The target is a protein-tyrosine-phosphatase from the ciliate Stentor coeruleus, and the sequence used here may be just one domain of the protein. Its binding site combines hydrophobic side chains on helices with polar and charged ones in nearby loops. The starting binder was a helical minibinder of 94 residues.

Target sequence: MANRFFENFSQVEKNLYIGDLLTSIDYNTLLKYNINFILVCGEELSCRYPQDFTYKHLPIKDTPSTPIDQYFDDAFKFISIGLKRGSVLVHCAQARSRSVSIILSYLMKSRQIKYSKALEILKKHHPQAEPNSGFHKQLLQYEREVVKSSSCMNSIF

Starting binder sequence: MSEEYRKLAEEVERLMDELLREAEKSKDKEEVEEIRKEFEEVKKLIRSVKGNIRVLRYAIALFKLVKKNLKRKGVDLELIREALQVVRDMLKKA

Predicted complex (target, then binder):
């Protein structure tokens, strides 16, 4: 029986990927997709191949009380730099909550879209996306901080 | 009870036994004992029929890659514990 190596591995946009622990240790898959930058989203997770890839470690605990929003700007910078230079993998253990929340924060800021739209976009590629209840609340607050209103767009005229 | 579930559960446990034997090669006997306890917890969850076939197939794929990593780079207790934690969490959520 052939197991699916890519069960929780998805392409979110050009050169941007989300994955789980299996993805992060599958060296051949990392090379196949030209992954150069790896954002590790979990306190229990490690940087597996530090001689071969550029890592950033966000020691995020997957609980509603965890202040994941403290990592959003660092994640934005790392992903943005990584996408200019190659392909980026953002992963946690199961690719359901922590890495999902980081990707959503990136999409909201980079595309200037609301949380609900970012989640809709991500679920088309990665239907298992399900931030925990605390991360959900923090993403809604982040929307208010970084997404400019449409009235701001209109005032450009 | 599903014959497919039972066969997959047996394969997961065989892989877990192989990983534990690799862990037992480590000189850090205190950590190996903690890992042994973690293996028993996961086996208990598998035997209670709390997981689904999808979780067992994922565990097989993950543990095979862990085993491959250990053969390349030697004993890595941290990787074994990470993999056990992922499978444990998936089984508890089912």
């Amino acid at each position: 029986m052939a197991n699916r190596f890519f069960e929780n591995f998805s392409q979110v946009e050009k050169n941007l990927y989300i994955g789980d622990l299996l993805t992060s240790i599958d060296y051949n898959t990392l090379l196949k997709y030209n992954i150069n930058f790896i954002l590790v989203c979990g306190e229990e997770l490690s940087c597996r191949y530090p001689q071969d890839f550029t890592y950033k470690h966000l020691p995020i605990k997957d609980t509603p009380s965890t202040p994941i929003d403290q990592y959003f700007d660092d994640a934005f910078k790392f992903i943005s730099i990584g996408l200019k230079r190659g392909s980026v993998l953002v992963h946690c253990a199961q690719a359901r909550s922590r890495s999902v929340s980081i990707i959503l924060s990136y999409l909201m800021k980079s595309r200037q879209i609301k949380y609900s739209k970012a989640l809709e976009i991500l679920k088309k590629h990665h239907p298992q996306a399900e931030p925990n209840s605390g991360f959900h609340k923090q993403l809604l607050q982040y929307e208010r901080e970084v997404v400019k209103s449409s009235s701001c767009m209109n005032s450009i005229f | 009870m599903s014959e497919e579930y039972r066969k997959l559960a047996e394969e997961v446990e065989r892989l877990m036994d192989e990983l534990l034997r690799e862990a037992e090669k480590s000189k850090d006997k205190e950590e190996v004992e903690e890992i042994r306890k973690e293996f028993e917890e996961v086996k208990k969850l598998i035997r209670s029929v709390k997981g689904n076939i999808r979780v067992l197939r994922y565990a097989i794929a993950l543990f095979k890659l862990v085993k491959k990593n250990l053969k390349r780079k030697g004993v890595d207790l941290e990787l074994i514990r990470e993999a056990l934690q992922v499978v444990r969490d998936m089984l508890k959520k089912a």

All structures and binding effects described here were predicted by computer, and none was measured.

The binder met the site with its third and fourth helices. Along helix 3, Y58, L62 and L65 lay against the target's L22, while N69 and K73 reached the target's Y49. Binder residues D76, in the connecting loop, and E82, on helix 4, formed salt bridges with the target's R48. Each candidate below applied one or more swaps to the baseline, the best design up to that point, and was compared with it.

## Candidate 1: K73R

Against the target, K73R made for a better predicted binder. The lysine on helix 3 had packed on the target's Y49, and the arginine did the same, so the contacts alone did not explain the gain. Arginine keeps the positive charge but spreads it over a flat guanidinium group, which may lie more favorably against an aromatic ring. R73 entered the baseline.

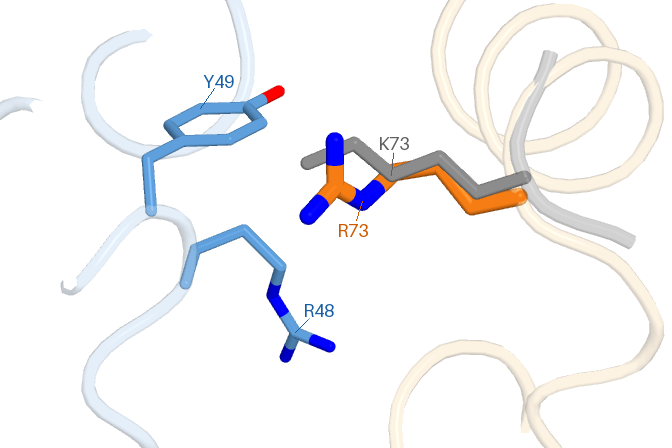
K73R beside target residues R48 and Y49, with the old side chain in gray, the new one in orange and the target's residues in blue. Here and below, any dashes link polar atoms that lie close in one sampled model; the text follows the consensus of the predictions, so the two can differ.

## Candidate 2: R73M/D89N

When R73M/D89N was modeled, the complex with the target was destabilized. Methionine at binder position 73 lost the arginine's packing on the target's Y49 and found no lasting partner. On helix 4, N89 only grazed the target's Q94, as D89 had. The lost tyrosine contact was the likelier cause, although removing the charge at position 89 could also have mattered. Neither swap was kept.

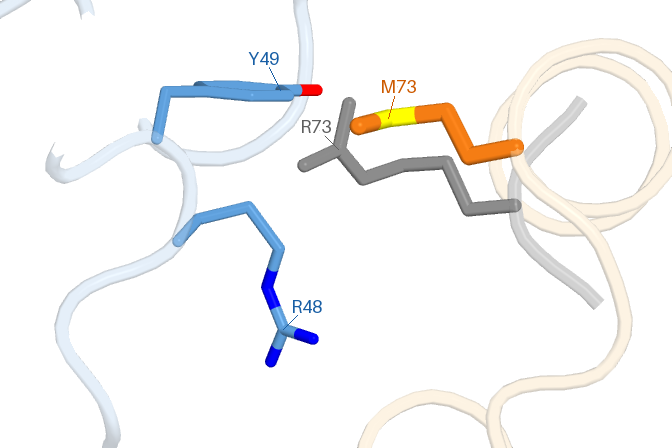
R73M near target residues R48 and Y49.

## Candidate 3: D89P

The D89P variant lost predicted binding strength against the baseline. The aspartate's faint contact with the target's Q94 disappeared, but so marginal a contact was probably not the whole story. Proline lacks the backbone NH that a helix needs for hydrogen bonding, and it may have disturbed the stretch of helix 4 facing the target. D89 stayed.

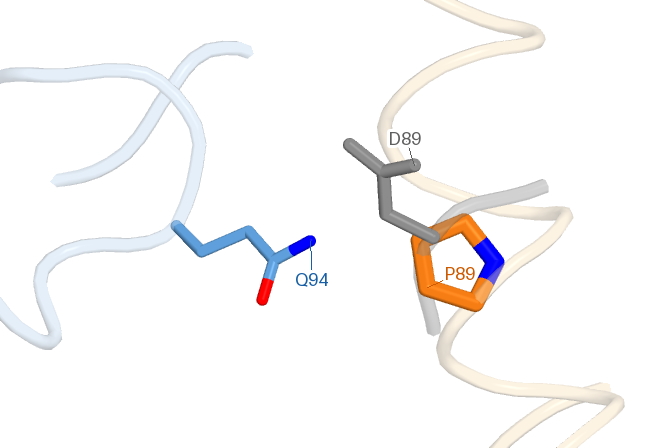
D89P near the target's Q94.

## Candidate 4: A61F/E82Y

A61F/E82Y made for a far worse predicted binder. In the baseline, A61 on helix 3 lightly brushed the target's F5 and L22, while E82 packed on the target's L45 and paired with its R48. The variant could not be placed reliably on the target, so its contacts were unknown. A phenyl ring may have been too large for the alanine's space, and tyrosine could not replace the glutamate's charge. Either swap could have been responsible, and both were discarded.

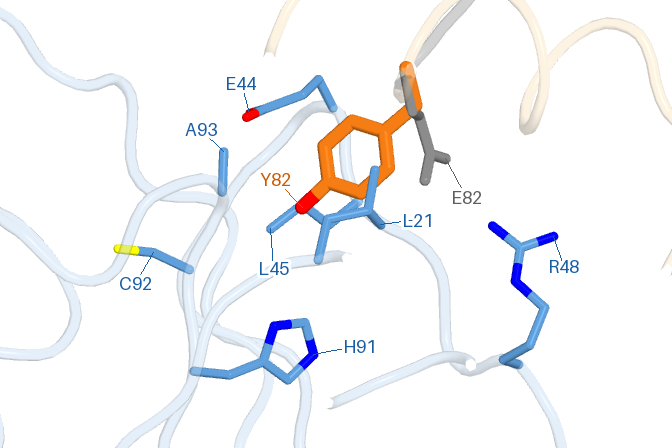
E82Y, with the variant laid onto the baseline's pose, among target residues including L21, E44, L45 and R48.

## Candidate 5: L62A/L79I

Modeling L62A/L79I gave a less stable complex. L62 on helix 3 had packed on the target's L21 and L22, whereas the shorter alanine reached only L22. On helix 4, I79 preserved the leucine's contacts with the target's I25 and R48. The binder's E82 also gained a hydrogen bond to the backbone of the target's S46. Reduced hydrophobic coverage at position 62 was a plausible cause of the decline, though isoleucine also suits helices less well than leucine. The baseline stood.

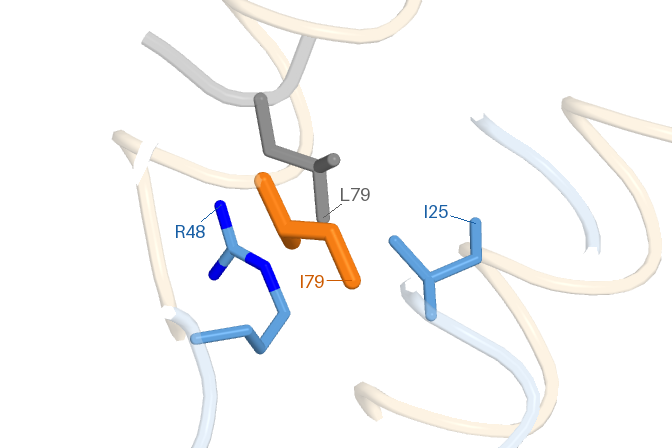
L79I beside target residues I25 and R48.

## Candidate 6: L79H/M90R

The predicted interaction made by L79H/M90R was far weaker than the baseline's. H79 still packed on the target's I25 and R48 and added a hydrogen bond to R48. Where M90 had only skimmed the target's Q94, R90 formed a salt bridge with its D20. The binder's Y58, A61 and L62 gained contacts as well.

These additions did not account for the outcome. One possibility is that burying polar groups in place of hydrophobic ones cost more in lost hydration than the new bonds repaid. More contacts need not mean a better design, and the pair was dropped.

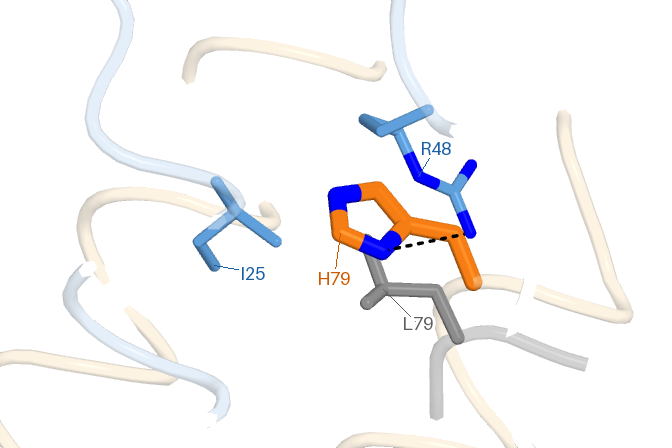
L79H beside target residues I25 and R48.

## Candidate 7: D76E/E82Y

D76E/E82Y produced a much poorer binder in the prediction. E76 retained the loop's salt bridge with the target's R48, but Y82 gave up the glutamate's contacts with R48 and L45. The binder shifted, and the tyrosine instead hydrogen-bonded to the target's N8 and D20 and packed on D20, L22 and Q94.

Helix 3 changed partners too. Its Y58 left the target's D20 for F5, and its R54 lost a salt bridge with the target's E7. This suggested that E82 helped hold the binder in position, although D76E was not tested separately. Neither swap was retained.

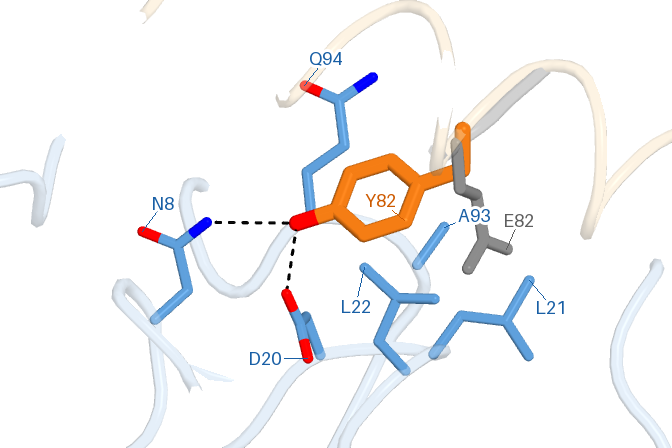
E82Y, with the old binder laid onto the new pose, among target residues including N8, D20, L22 and Q94.

## Candidate 8: R73D/L79P

With R73D/L79P, the modeled complex was destabilized. Like methionine before it, aspartate at binder position 73 failed to hold the target's Y49. P79 kept contact with the target's R48 but lost I25, and the nearby binder residue D76 lost its salt bridge to R48. Proline may have distorted the start of helix 4 and the adjoining loop. New hydrogen bonds from the binder's Y58 and E82 to the target's backbone evidently did not compensate, and the baseline was unchanged.

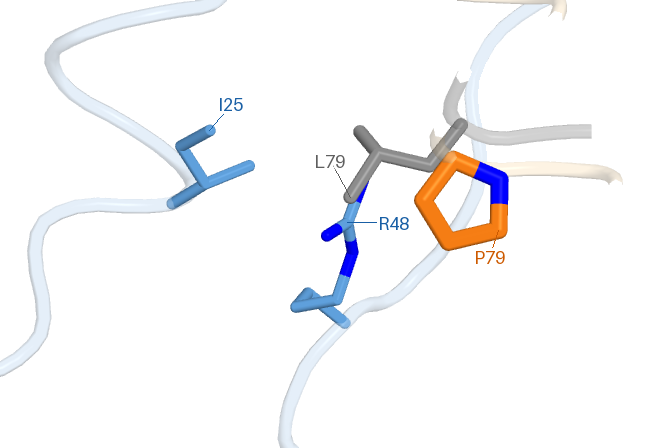
L79P beside target residues I25 and R48.

## Candidate 9: L62Y

The L62Y variant lost a great deal of predicted strength against the baseline. Leucine had fitted against the target's L21 and L22, but with tyrosine no dependable binding arrangement emerged. Because this swap was made alone, the effect could be assigned to position 62. A larger, rigid ring with a polar tip probably did not fit that hydrophobic patch. L62 stayed.

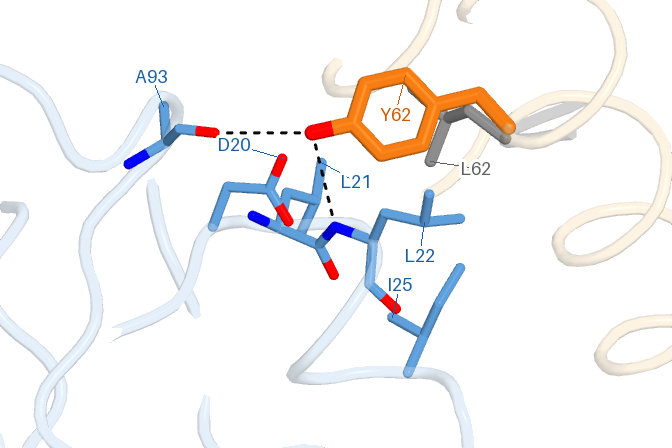
L62Y among target residues D20, L21, L22, I25 and A93.

## Candidate 10: L62R

L62R made for a far worse predicted binder. Again, a leucine that had packed on the target's L21 and L22 gave way to a variant whose position on the target was uncertain. Arginine would have brought a long, charged side chain onto a nonpolar surface. Together, the alanine, tyrosine and arginine candidates suggested that position 62 needed both the size and the hydrophobicity of leucine, which remained in place.

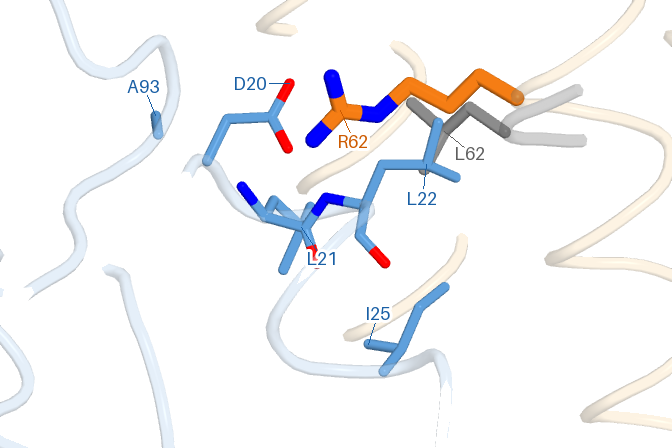
L62R among target residues D20, L21, L22, I25 and A93.

## Candidate 11: V66L/V86W

When V66L/V86W was modeled, the complex was strongly destabilized. Position 66 on helix 3 was only marginally in touch with the target's I25, before and after. W86 on helix 4 kept the valine's packing on the target's L21 and A93 and added a hydrogen bond to the A93 backbone. Nothing in these contacts explained the drop. The larger side chains may have crowded the interface or the binder's own core, and both were set aside.

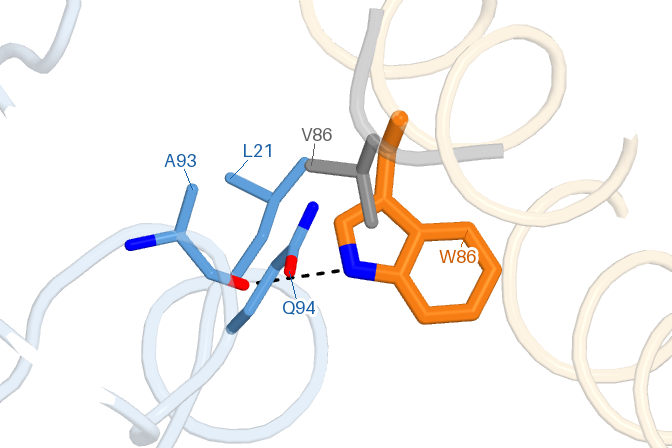
V86W beside target residues L21, A93 and Q94.

## Candidate 12: E78Q/K93R

The interaction made by E78Q/K93R gained predicted strength over the baseline. E78 on helix 4 had hovered at the edge of the target's E44 and S46, whereas Q78 hydrogen-bonded to the E44 backbone. Glutamine's amide can donate a hydrogen bond, unlike a charged glutamate, and it avoids placing negative charge near an acidic residue.

Farther along the helix, K93 had no persistent contact in the baseline. R93 hydrogen-bonded to the target's Q94 and packed on its R96. Arginines can stack despite their like charges, which may have offset the repulsion. The credit could not be divided, and both swaps joined R73 in the baseline.

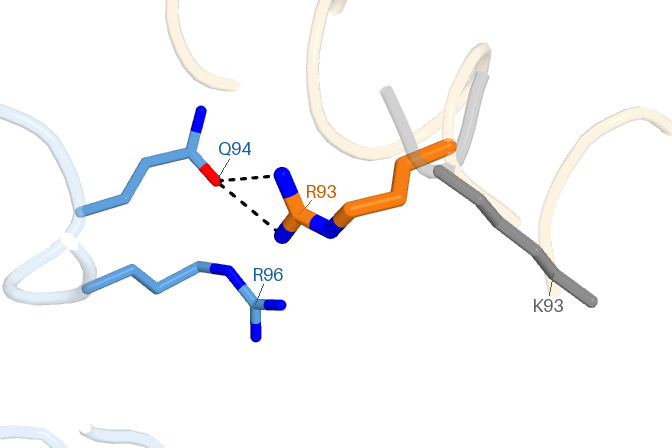
K93R beside target residues Q94 and R96.

## Candidate 13: N69I/Q85G

N69I/Q85G made for a better predicted binder. On helix 3, position 69 traded the asparagine's hydrogen bond to the target's Y49 for isoleucine packing on the target's I25. This plausibly extended the hydrophobic surface formed by the binder's L65 and L79.

Position 85 made no regular contact with the target as either glutamine or glycine, but the binder's M90 now packed on the target's Q94. Glycine usually weakens helices, and whether it helped or was merely tolerated remained unclear. Both swaps were carried forward.

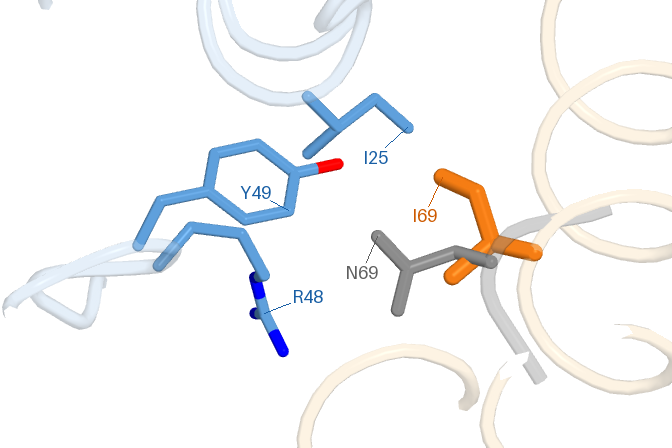
N69I near target residues I25, R48 and Y49.

## Candidate 14: E82F

Modeling E82F gave a far less stable complex. In this baseline, E82 packed on the target's L21 and L45, hydrogen-bonded to both the side chain and backbone of S46, and formed a salt bridge with R48. Phenylalanine could make none of those polar bonds and settled against the target's L22 and I25 as the binder moved.

The shift also separated the binder's A61, Q78 and L79 from the target's F5, E44 and I25, respectively. This single swap supported the inference from the E82Y candidates that the glutamate anchored the binder. E82 stayed.

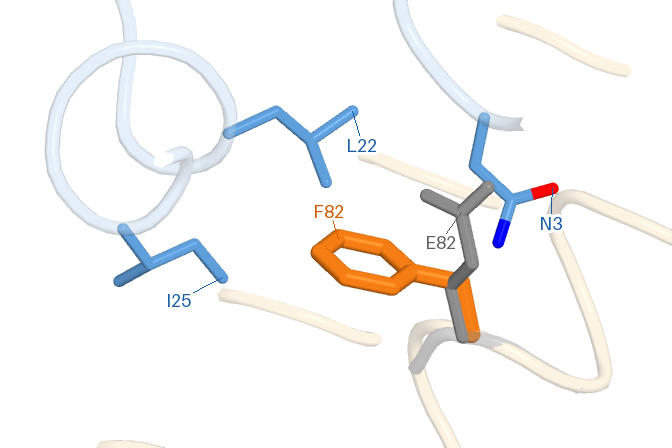
E82F, with the old binder laid onto the new pose, near target residues N3, L22 and I25.

## Candidate 15: L65Q/M90A

The L65Q/M90A variant lost predicted strength against the baseline. Q65 still packed on the target's L22 and I25, but it lost the leucine's contact with D26 and put a polar amide on a hydrophobic patch. A90 scarcely reached the target's Q94, on which methionine had packed. The binder's E82 lost its bond to the backbone of the target's S46, while R93 regained a hydrogen bond to Q94 that this baseline lacked. Poorer packing at either swapped position could have explained the result, and neither swap was kept.

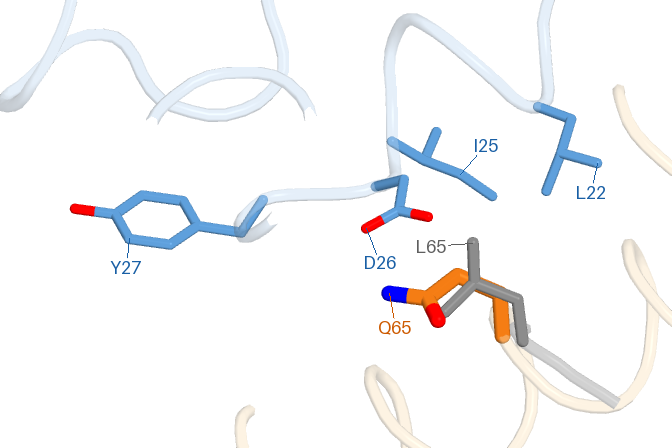
L65Q beside target residues L22, I25, D26 and Y27.

## Candidate 16: Q78A

Against the target, Q78A made for a far worse predicted binder. Alanine's side chain could not reproduce the glutamine's hydrogen bond to the backbone of the target's E44, and the variant had no trustworthy placement. That bond may have helped secure the start of helix 4. However, earlier baselines had docked with E78 and no such bond, so its loss did not fully explain so large a drop. Q78 stayed.

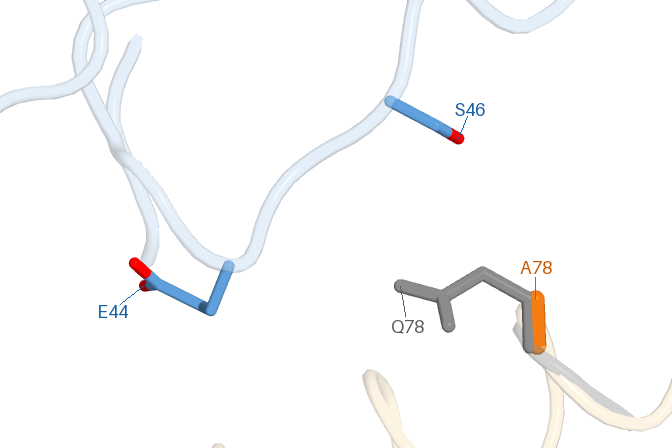
Q78A, with the variant laid onto the baseline's pose, near target residues E44 and S46.

## The resulting design

The best design overall was candidate 13, which carried N69I/K73R/E78Q/Q85G/K93R relative to the start. It was predicted to be a far better binder than the starting design, and its interface was modeled with confidence.

Final binder sequence: MSEEYRKLAEEVERLMDELLREAEKSKDKEEVEEIRKEFEEVKKLIRSVKGNIRVLRYAIALFKLVKKILKRRGVDLQLIREALGVVRDMLKRA

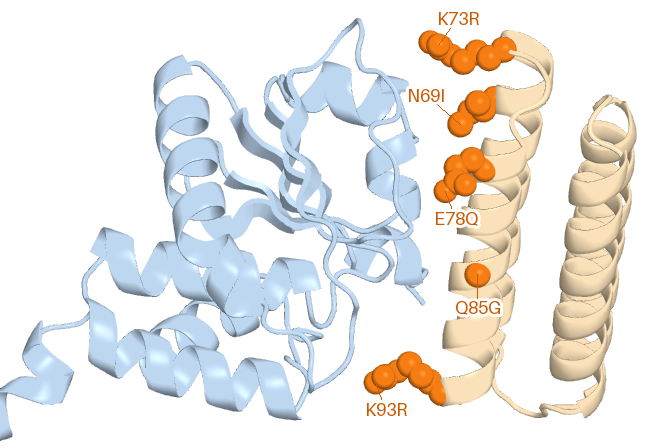
The whole final complex, with the target in pale blue, the binder in pale orange and the side chains that differ from the start as orange spheres.

## What this target wants from a binder

The predictions favored medium-sized aliphatic side chains over the target's L21, L22 and I25, supplied by the binder's L62, L65, I69, L79 and V86. The evidence was clearest for leucine at position 62, since the other positions were changed only in paired swaps.

Around that patch, the predictions favored specific polar partners. The binder's E82 engaged the target's S46 and R48, Q78 bonded to the target's E44 backbone, and R73 lay on the target's Y49. The best design also retained D76 against the target's R48 and Y58 against its D20 and L22, with M90 and R93 on the target's Q94 and R96, though their individual contributions were not isolated.

The predictions argued against aromatic rings at binder position 82, tyrosine or arginine at 62, alanine at 78 and proline in helix 4. Less directly, they discouraged added bulk at 61 or 86, polar replacements at 65 or 79, and shortening M90. New hydrogen bonds and salt bridges were no guarantee of improvement, and the favored candidates kept both the hydrophobic patch covered and the E82 anchor intact.